Designing a minibinder against bacterial holo-[acyl-carrier-protein] synthase

A tryptophan sits on a loop at this target's binding site, near helices that mix aromatic and charged side chains. The target is bacterial holo-[acyl-carrier-protein] synthase, which attaches a phosphopantetheine arm to acyl carrier protein.

Target sequence: MPARHNLTNMKPPAAAVRMGTDLARVQVVEDALRHFGMRYLQRIYTEREIAYCGSSPAEMPRRLAARFAAKEACIKVLRPAQRWLDWRSIEVVRQPAGWVGLALHGPARALARRERIAQLSLSLSHEDDYAIAVVAAMVEAGHPSHRPPRKLH

The starting binder, 89 residues long: MSEDREKFKEAIEEVKQYYVKVRRRDPSSAISSFLIAFLIALELFDPEKDSVEELLRRLFELAESLGLSPSELREVFKVMYRAIKKVLR

All structures and binding effects here are computed estimates that only experiments could confirm.

That tryptophan is the target's Trp84, and the binder's first helix rests against it. The second helix crosses the target's Phe36, Tyr40 and Arg43, while the third reaches its Val28 and Asp31. Each variant is built on the best design so far, the baseline, and compared with it.

1. Is the I40K, A41S variant a gain, a loss or neutral for predicted binding? A large loss. In the binder's second helix, Ile40 packs against the target's Tyr40, Arg43 and Ile44, and Ala41 against its Phe36. The variant finds no reliable bound position, plausibly because it brings a charge and a hydroxyl into largely nonpolar contacts. The starting design remains the baseline.

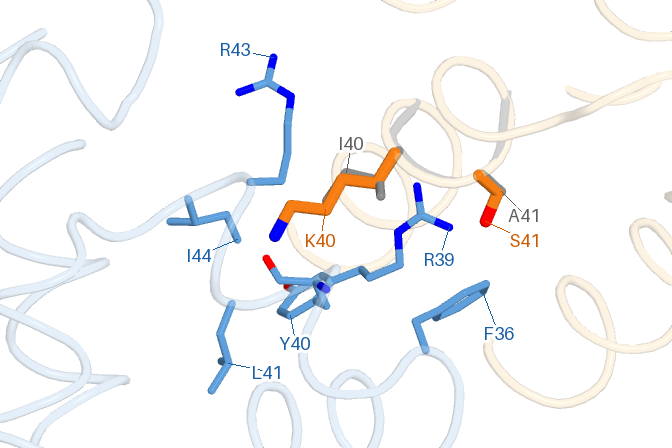
I40K and A41S laid onto the earlier pose near the target's Phe36, Tyr40, Arg43 and Ile44, with old side chains gray, new ones orange and target residues blue. Here and below, any dashes link polar atoms that lie close in one sampled model; only those that persist from model to model count as bonds in the text.

2. Do A30L and S65E compromise predicted binding relative to the baseline? No, they roughly match it. The binder's new Leu30, in the second helix, only grazes the target's Arg25. Its Glu65, in the third, gains a salt bridge to the target's Arg34 and a hydrogen bond to His35, but crowds the negative Asp31. Attraction and repulsion may cancel, and neither substitution is kept.

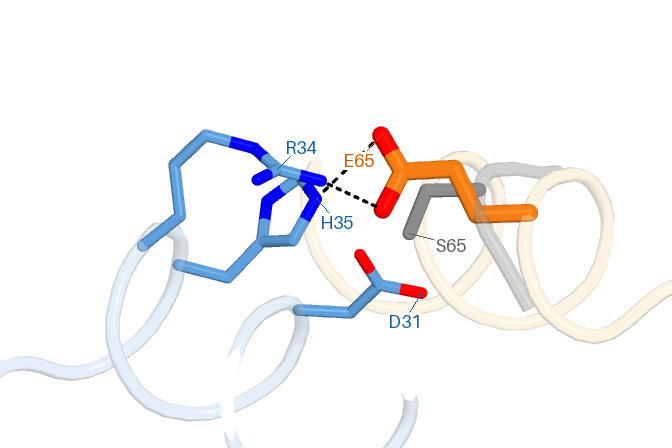
S65E beside the target's Asp31, Arg34 and His35.

3. What happens to predicted binding if we go with R58K and L62Y? It improves greatly. In the binder's third helix, Leu62 rests only on the target's Asp31, whereas Tyr62 also covers Ala32, His35 and Phe36 and hydrogen-bonds to the backbone of Val28. The binder's Lys58 stays peripheral, like the arginine before it, while its Leu59 now meets the target's Phe36. The broad aromatic ring is the likelier contributor, though it is not tested alone. Both substitutions enter the baseline.

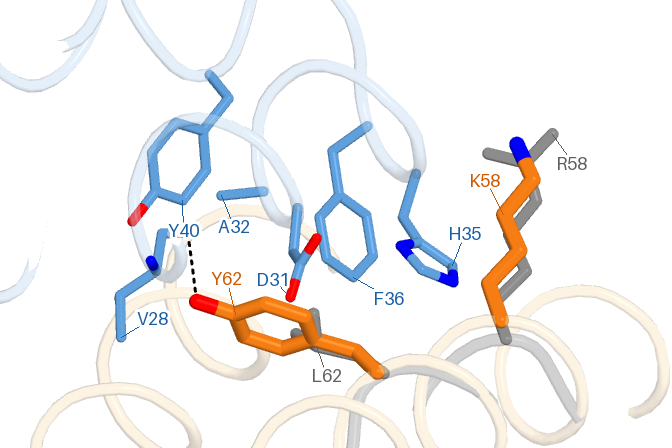
L62Y and R58K with the target's Val28, Asp31, Ala32, His35 and Phe36.

4. Does the L59D, L66F variant retain less predicted affinity than the baseline? Yes, it retains less. These two third-helix leucines lie against the target's Phe36 and Val28, respectively. Neither replacement holds a steady contact, and the binder shifts. Aspartate probably suits the aromatic surface poorly, and phenylalanine may not fit where leucine does. Both leucines stay.

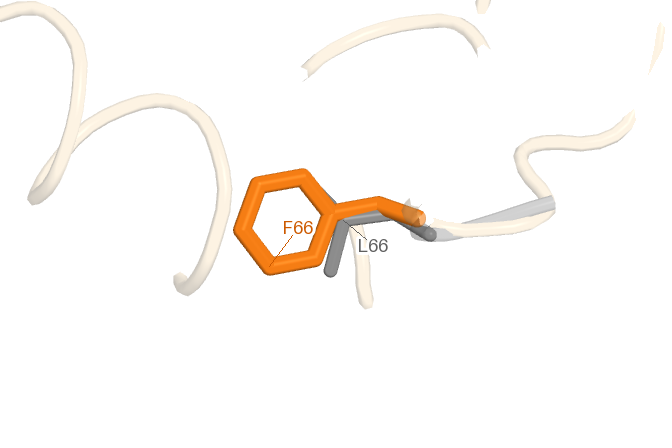
L66F with the old binder laid onto the new pose and no target residue close enough to draw.

5. Where do I40L and Y62N fall: gain, loss or neutral? A predicted loss. The binder's Leu40 keeps isoleucine's partners, the target's Tyr40, Arg43 and Ile44. Its small, polar Asn62, however, keeps none of tyrosine's contacts along the target's helix. That points toward the missing ring, without clearing the leucine. The baseline stands.

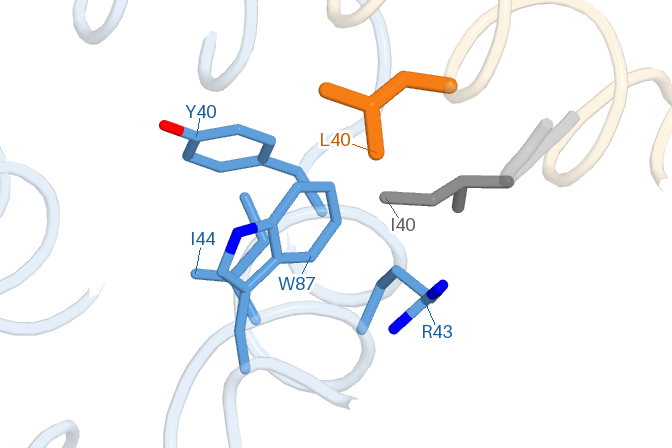
I40L among the target's Tyr40, Arg43, Ile44 and Trp87.

6. Is modelled binding compromised by S28A and E43D? Yes, severely. The binder's loop residue Ser28 hydrogen-bonds to the target's Asp22 and the backbone of Leu23, which alanine's methyl group cannot do. In the second helix, the shorter Asp43 keeps glutamate's salt bridge to the target's Arg43 but no longer packs against it. Either loss could matter, and both substitutions are dropped.

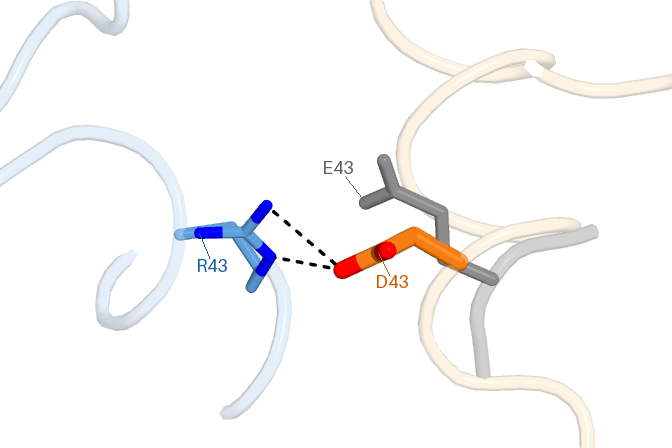
E43D opposite the target's Arg43.

7. What becomes of predicted binding with E43K and S65G? It gets much weaker. Lysine at binder position 43 replaces the salt bridge to the target's Arg43 with two neighbouring positive charges. Glycine at 65 gives up serine's hydrogen bond to the target's Asp31 and may loosen the third helix. Both are plausible costs, and neither change is kept.

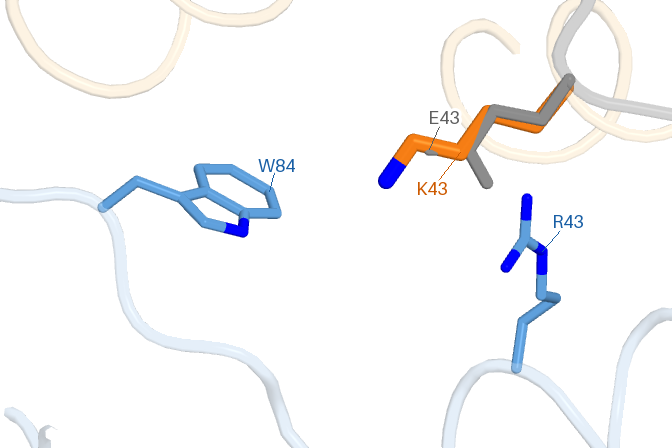
E43K near the target's Arg43 and Trp84.

8. Does the S28D, L44D variant hold less predicted affinity than the baseline? No, about the same. The binder's Asp28 loses serine's hydrogen bonds and sits near the target's like-charged Asp22, though it touches Ala24. In the second helix, Asp44 keeps leucine's packing on the target's Arg39 and adds a salt bridge. A gain may be offsetting a cost, and the baseline is unchanged.

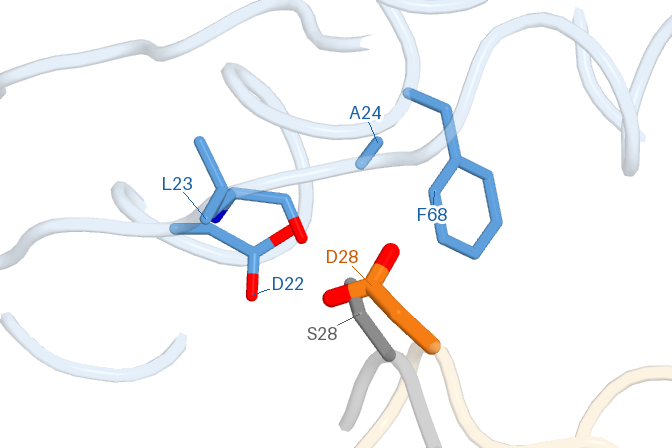
S28D beside the target's Asp22, Leu23 and Ala24.

9. Should we expect a gain, a loss or no change in binding from S33E and L44I? A loss. In the binder's second helix, Glu33 only brushes the target's Val28 and Phe68, nonpolar neighbours that offer its charge nothing. The binder's Ile44 still packs on the target's Arg39 and adds a backbone hydrogen bond. Its Tyr62 loses the bond to the target's Val28, but that also happens in variant 8 at no net cost, so the contacts explain little. The variant is set aside.

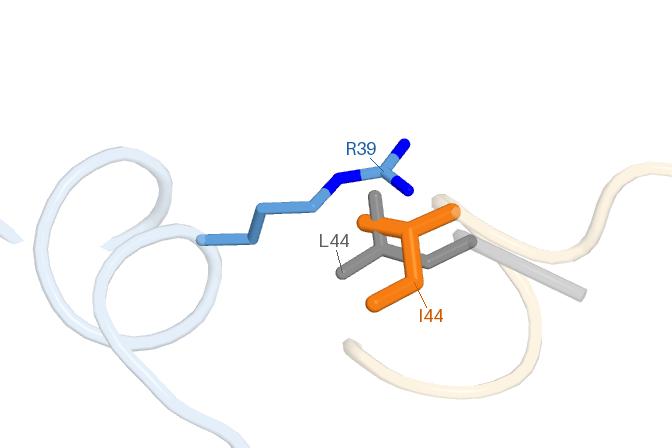
L44I against the target's Arg39.

10. Do R23E and P27W compromise the binding predicted for the baseline? Yes, by a wide margin. Arg23, in the binder's first helix, packs on the target's Ile75; glutamate loses that contact and puts negative charge near the target's Glu72. The binder's Pro27 nestles against the target's Glu72 and Lys76, whereas tryptophan finds no lasting partner. Repulsion and a disturbed loop may both contribute, and neither substitution goes forward.

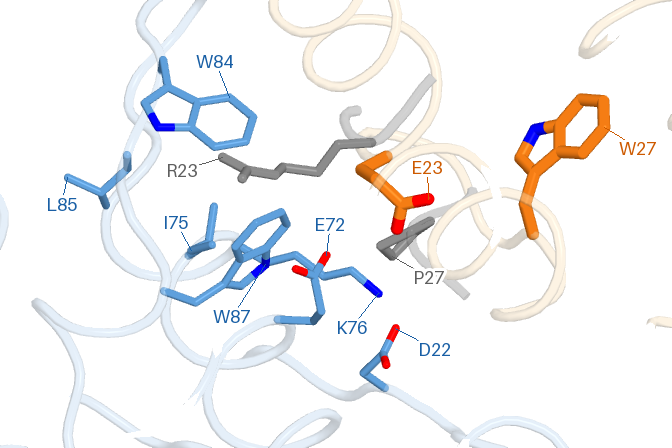
R23E and P27W near the target's Glu72, Ile75 and Lys76.

11. What happens to modelled binding if we take P27F and S33D? It weakens sharply. Phenylalanine, like tryptophan, loses the loop proline's contacts with the target's Glu72 and Lys76. The binder's Asp33 touches the target's Val28 more than serine does, but this sets a charge against a nonpolar group. The binder shifts, and its Val20 leaves the target's Gln82. We keep the baseline.

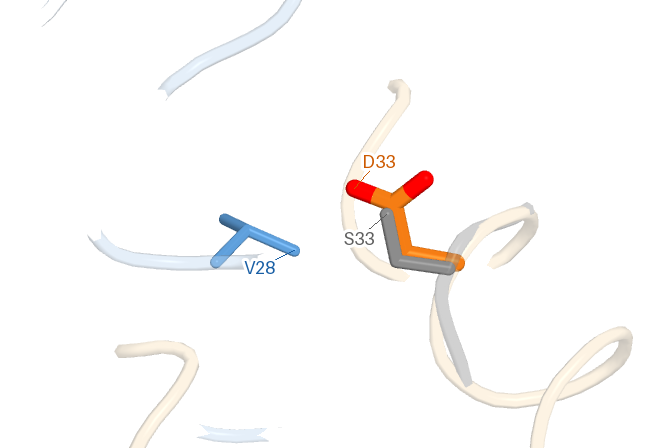
S33D next to the target's Val28.

12. Does the K16M, S33F variant retain less computed affinity? Yes, less than the baseline. In the first helix, Met16 lies on the target's Trp84 just as lysine does. The binder's Phe33 goes well beyond serine's light touch, reaching the target's Val28, Val29, Ala32, Tyr40 and Phe68. The contacts do not explain the decline, a reminder that touching more need not mean fitting better. Both changes are discarded.

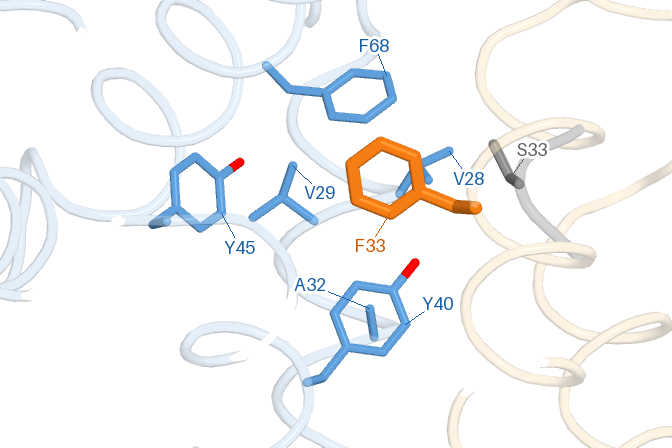
S33F among the target's Val28, Val29, Ala32, Tyr40 and Phe68.

13. Are E61I and S65P a gain, a loss or neutral for expected binding? A loss. The binder's Ile61 packs more fully than glutamate on the target's His35, while its Pro65 trades serine's hydrogen bond with the target's Asp31 for a backbone bond with Arg25. Proline may distort the third helix, since the binder's Leu59 and Leu66 lose their hold on the target's Phe36 and Val28. The baseline stays.

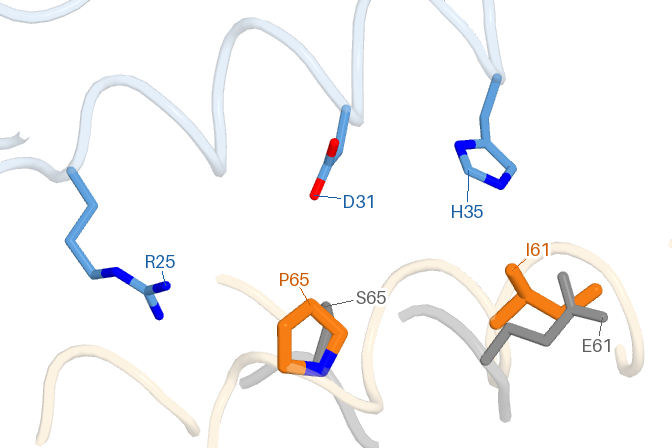
S65P and E61I near the target's Arg25, Asp31 and His35, with the old binder laid onto the new pose.

14. Do K16E and L44D compromise predicted binding? No, they improve on the baseline. The binder's Glu16 still packs on the target's Trp84, and its Asp44 again adds a salt bridge to the target's Arg39. The binder shifts, bringing its Val20 onto the target's Arg83 and its Asp26 into a salt bridge with Lys76, though also near Asp22. Added negative charge plausibly suits these arginine-rich surroundings, but the credit belongs to the pair. Both join the baseline.

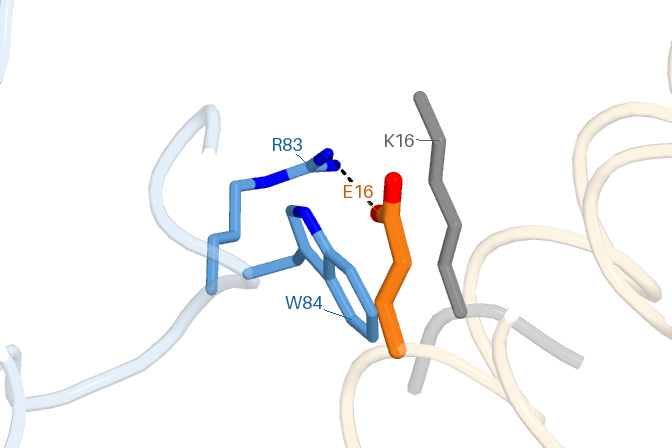
K16E beside the target's Arg83 and Trp84.

15. What does predicted binding do if we choose V20F and R23L? It gets weaker. In the first helix, Phe20 extends valine's contacts along the target's loop, from Pro80 to Trp84. The binder's Leu23 still touches the target's Ile75 but forfeits the salt bridge that arginine makes with Glu72 in this baseline. The binder's Ser32 also loses its hydrogen bond to that glutamate. The extra packing apparently cannot compensate, and neither change is kept.

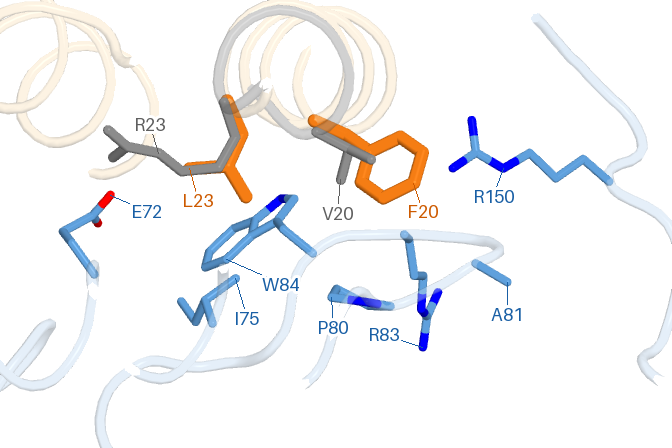
V20F and R23L with the target's Glu72, Ile75, Pro80, Arg83 and Trp84.

16. Does the Q17K, P27I variant retain less predicted affinity than the baseline? No, roughly as much. The binder's first-helix Gln17 has no steady partner, and lysine only skims the target's Gln82. In the current pose, neither proline nor isoleucine at binder position 27 holds a contact, which may explain why this proline can now be replaced. The baseline is unchanged.

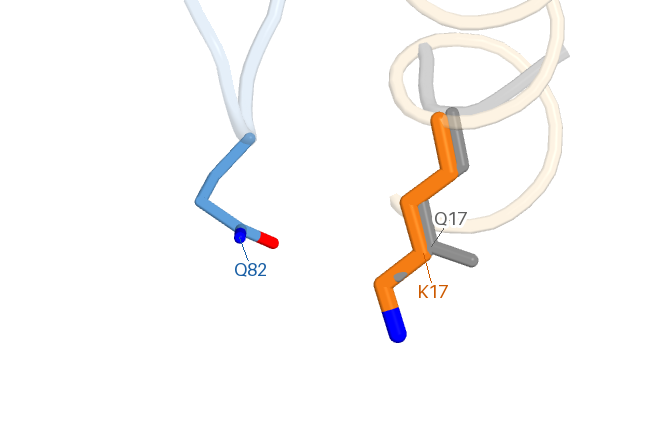
Q17K near the target's Gln82.

17. Gain, loss or neutral: what is predicted for E16Q and L66A? A loss. The binder's Gln16 keeps the packing on the target's Trp84 but lacks glutamate's charge. Its Ala66 loses both leucine's packing on the target's Val28 and a backbone hydrogen bond to Arg25. Alanine is probably too short, although the lost charge may also count. Neither is adopted.

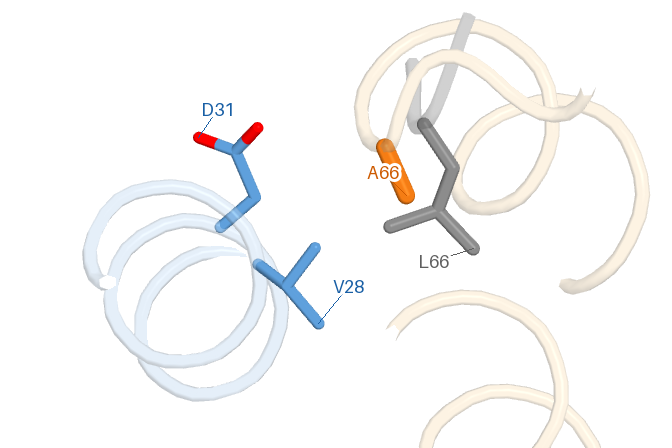
L66A opposite the target's Val28 and Asp31.

18. Do E13Q and I40K compromise modelled binding? Yes, drastically. The binder's Glu13, in the first helix, has no steady target contact, whereas its Ile40 now packs on the target's Arg39, Tyr40 and Arg43. As in variant 1, no dependable bound position emerges. Lysine at 40 is the shared suspect, probably because it drives positive charge between arginines. The variant is dropped.

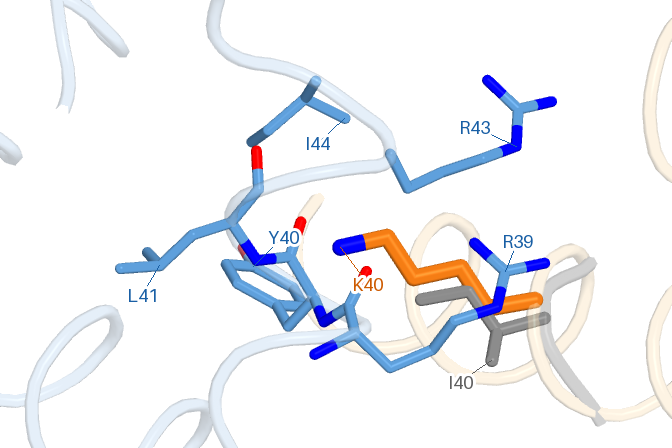
I40K laid onto the earlier pose among the target's Arg39, Tyr40, Arg43 and Ile44.

The best design is variant 14, carrying K16E, L44D, R58K and L62Y. It has a confidently modelled interface and is predicted to bind far better than the starting design.

Final sequence: MSEDREKFKEAIEEVEQYYVKVRRRDPSSAISSFLIAFLIALEDFDPEKDSVEELLRKLFEYAESLGLSPSELREVFKVMYRAIKKVLR

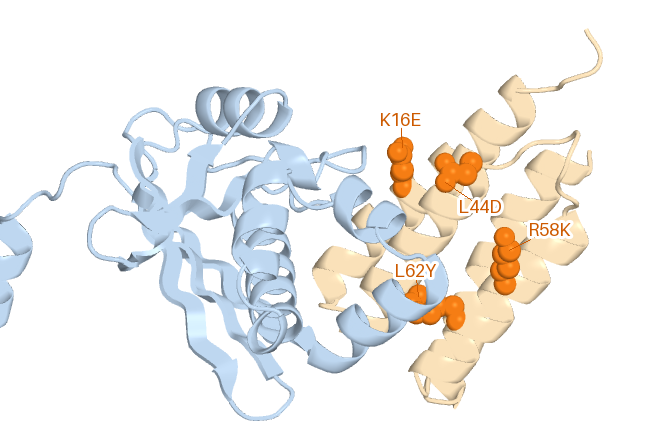
The whole final complex, with the target pale blue, the binder pale orange and side chains that differ from the start as orange spheres.

So what does this target want? The predictions favor a nonpolar centre on the binder's second helix, with Ile36 against the target's Tyr40, Ile44, Phe68, Trp84 and Trp87, and Ile40 against its Arg39, Tyr40 and Arg43. Beside that centre they favor acids, the binder's Glu43 and Asp44, to meet those arginines. Small serines at binder positions 32 and 33 hydrogen-bond to the target's Glu72 and Tyr40.

On the first helix, the favored design lays Glu16 and Tyr19 on the target's Trp84, while Tyr19 and the positive Arg23 engage its Glu72. On the third, the predictions favor a broad aromatic side chain at 62, covering the target's Asp31, Ala32, His35 and Phe36, and leucine at 66 against its Val28.

They argue against lysine at binder positions 40 or 43, losing the arginine at 23, acids or a large ring at 33, aromatic rings at 27, and glycine or proline at 65. Because every variant changes two residues, these preferences are inferences, with the warning against lysine at 40 among the best supported.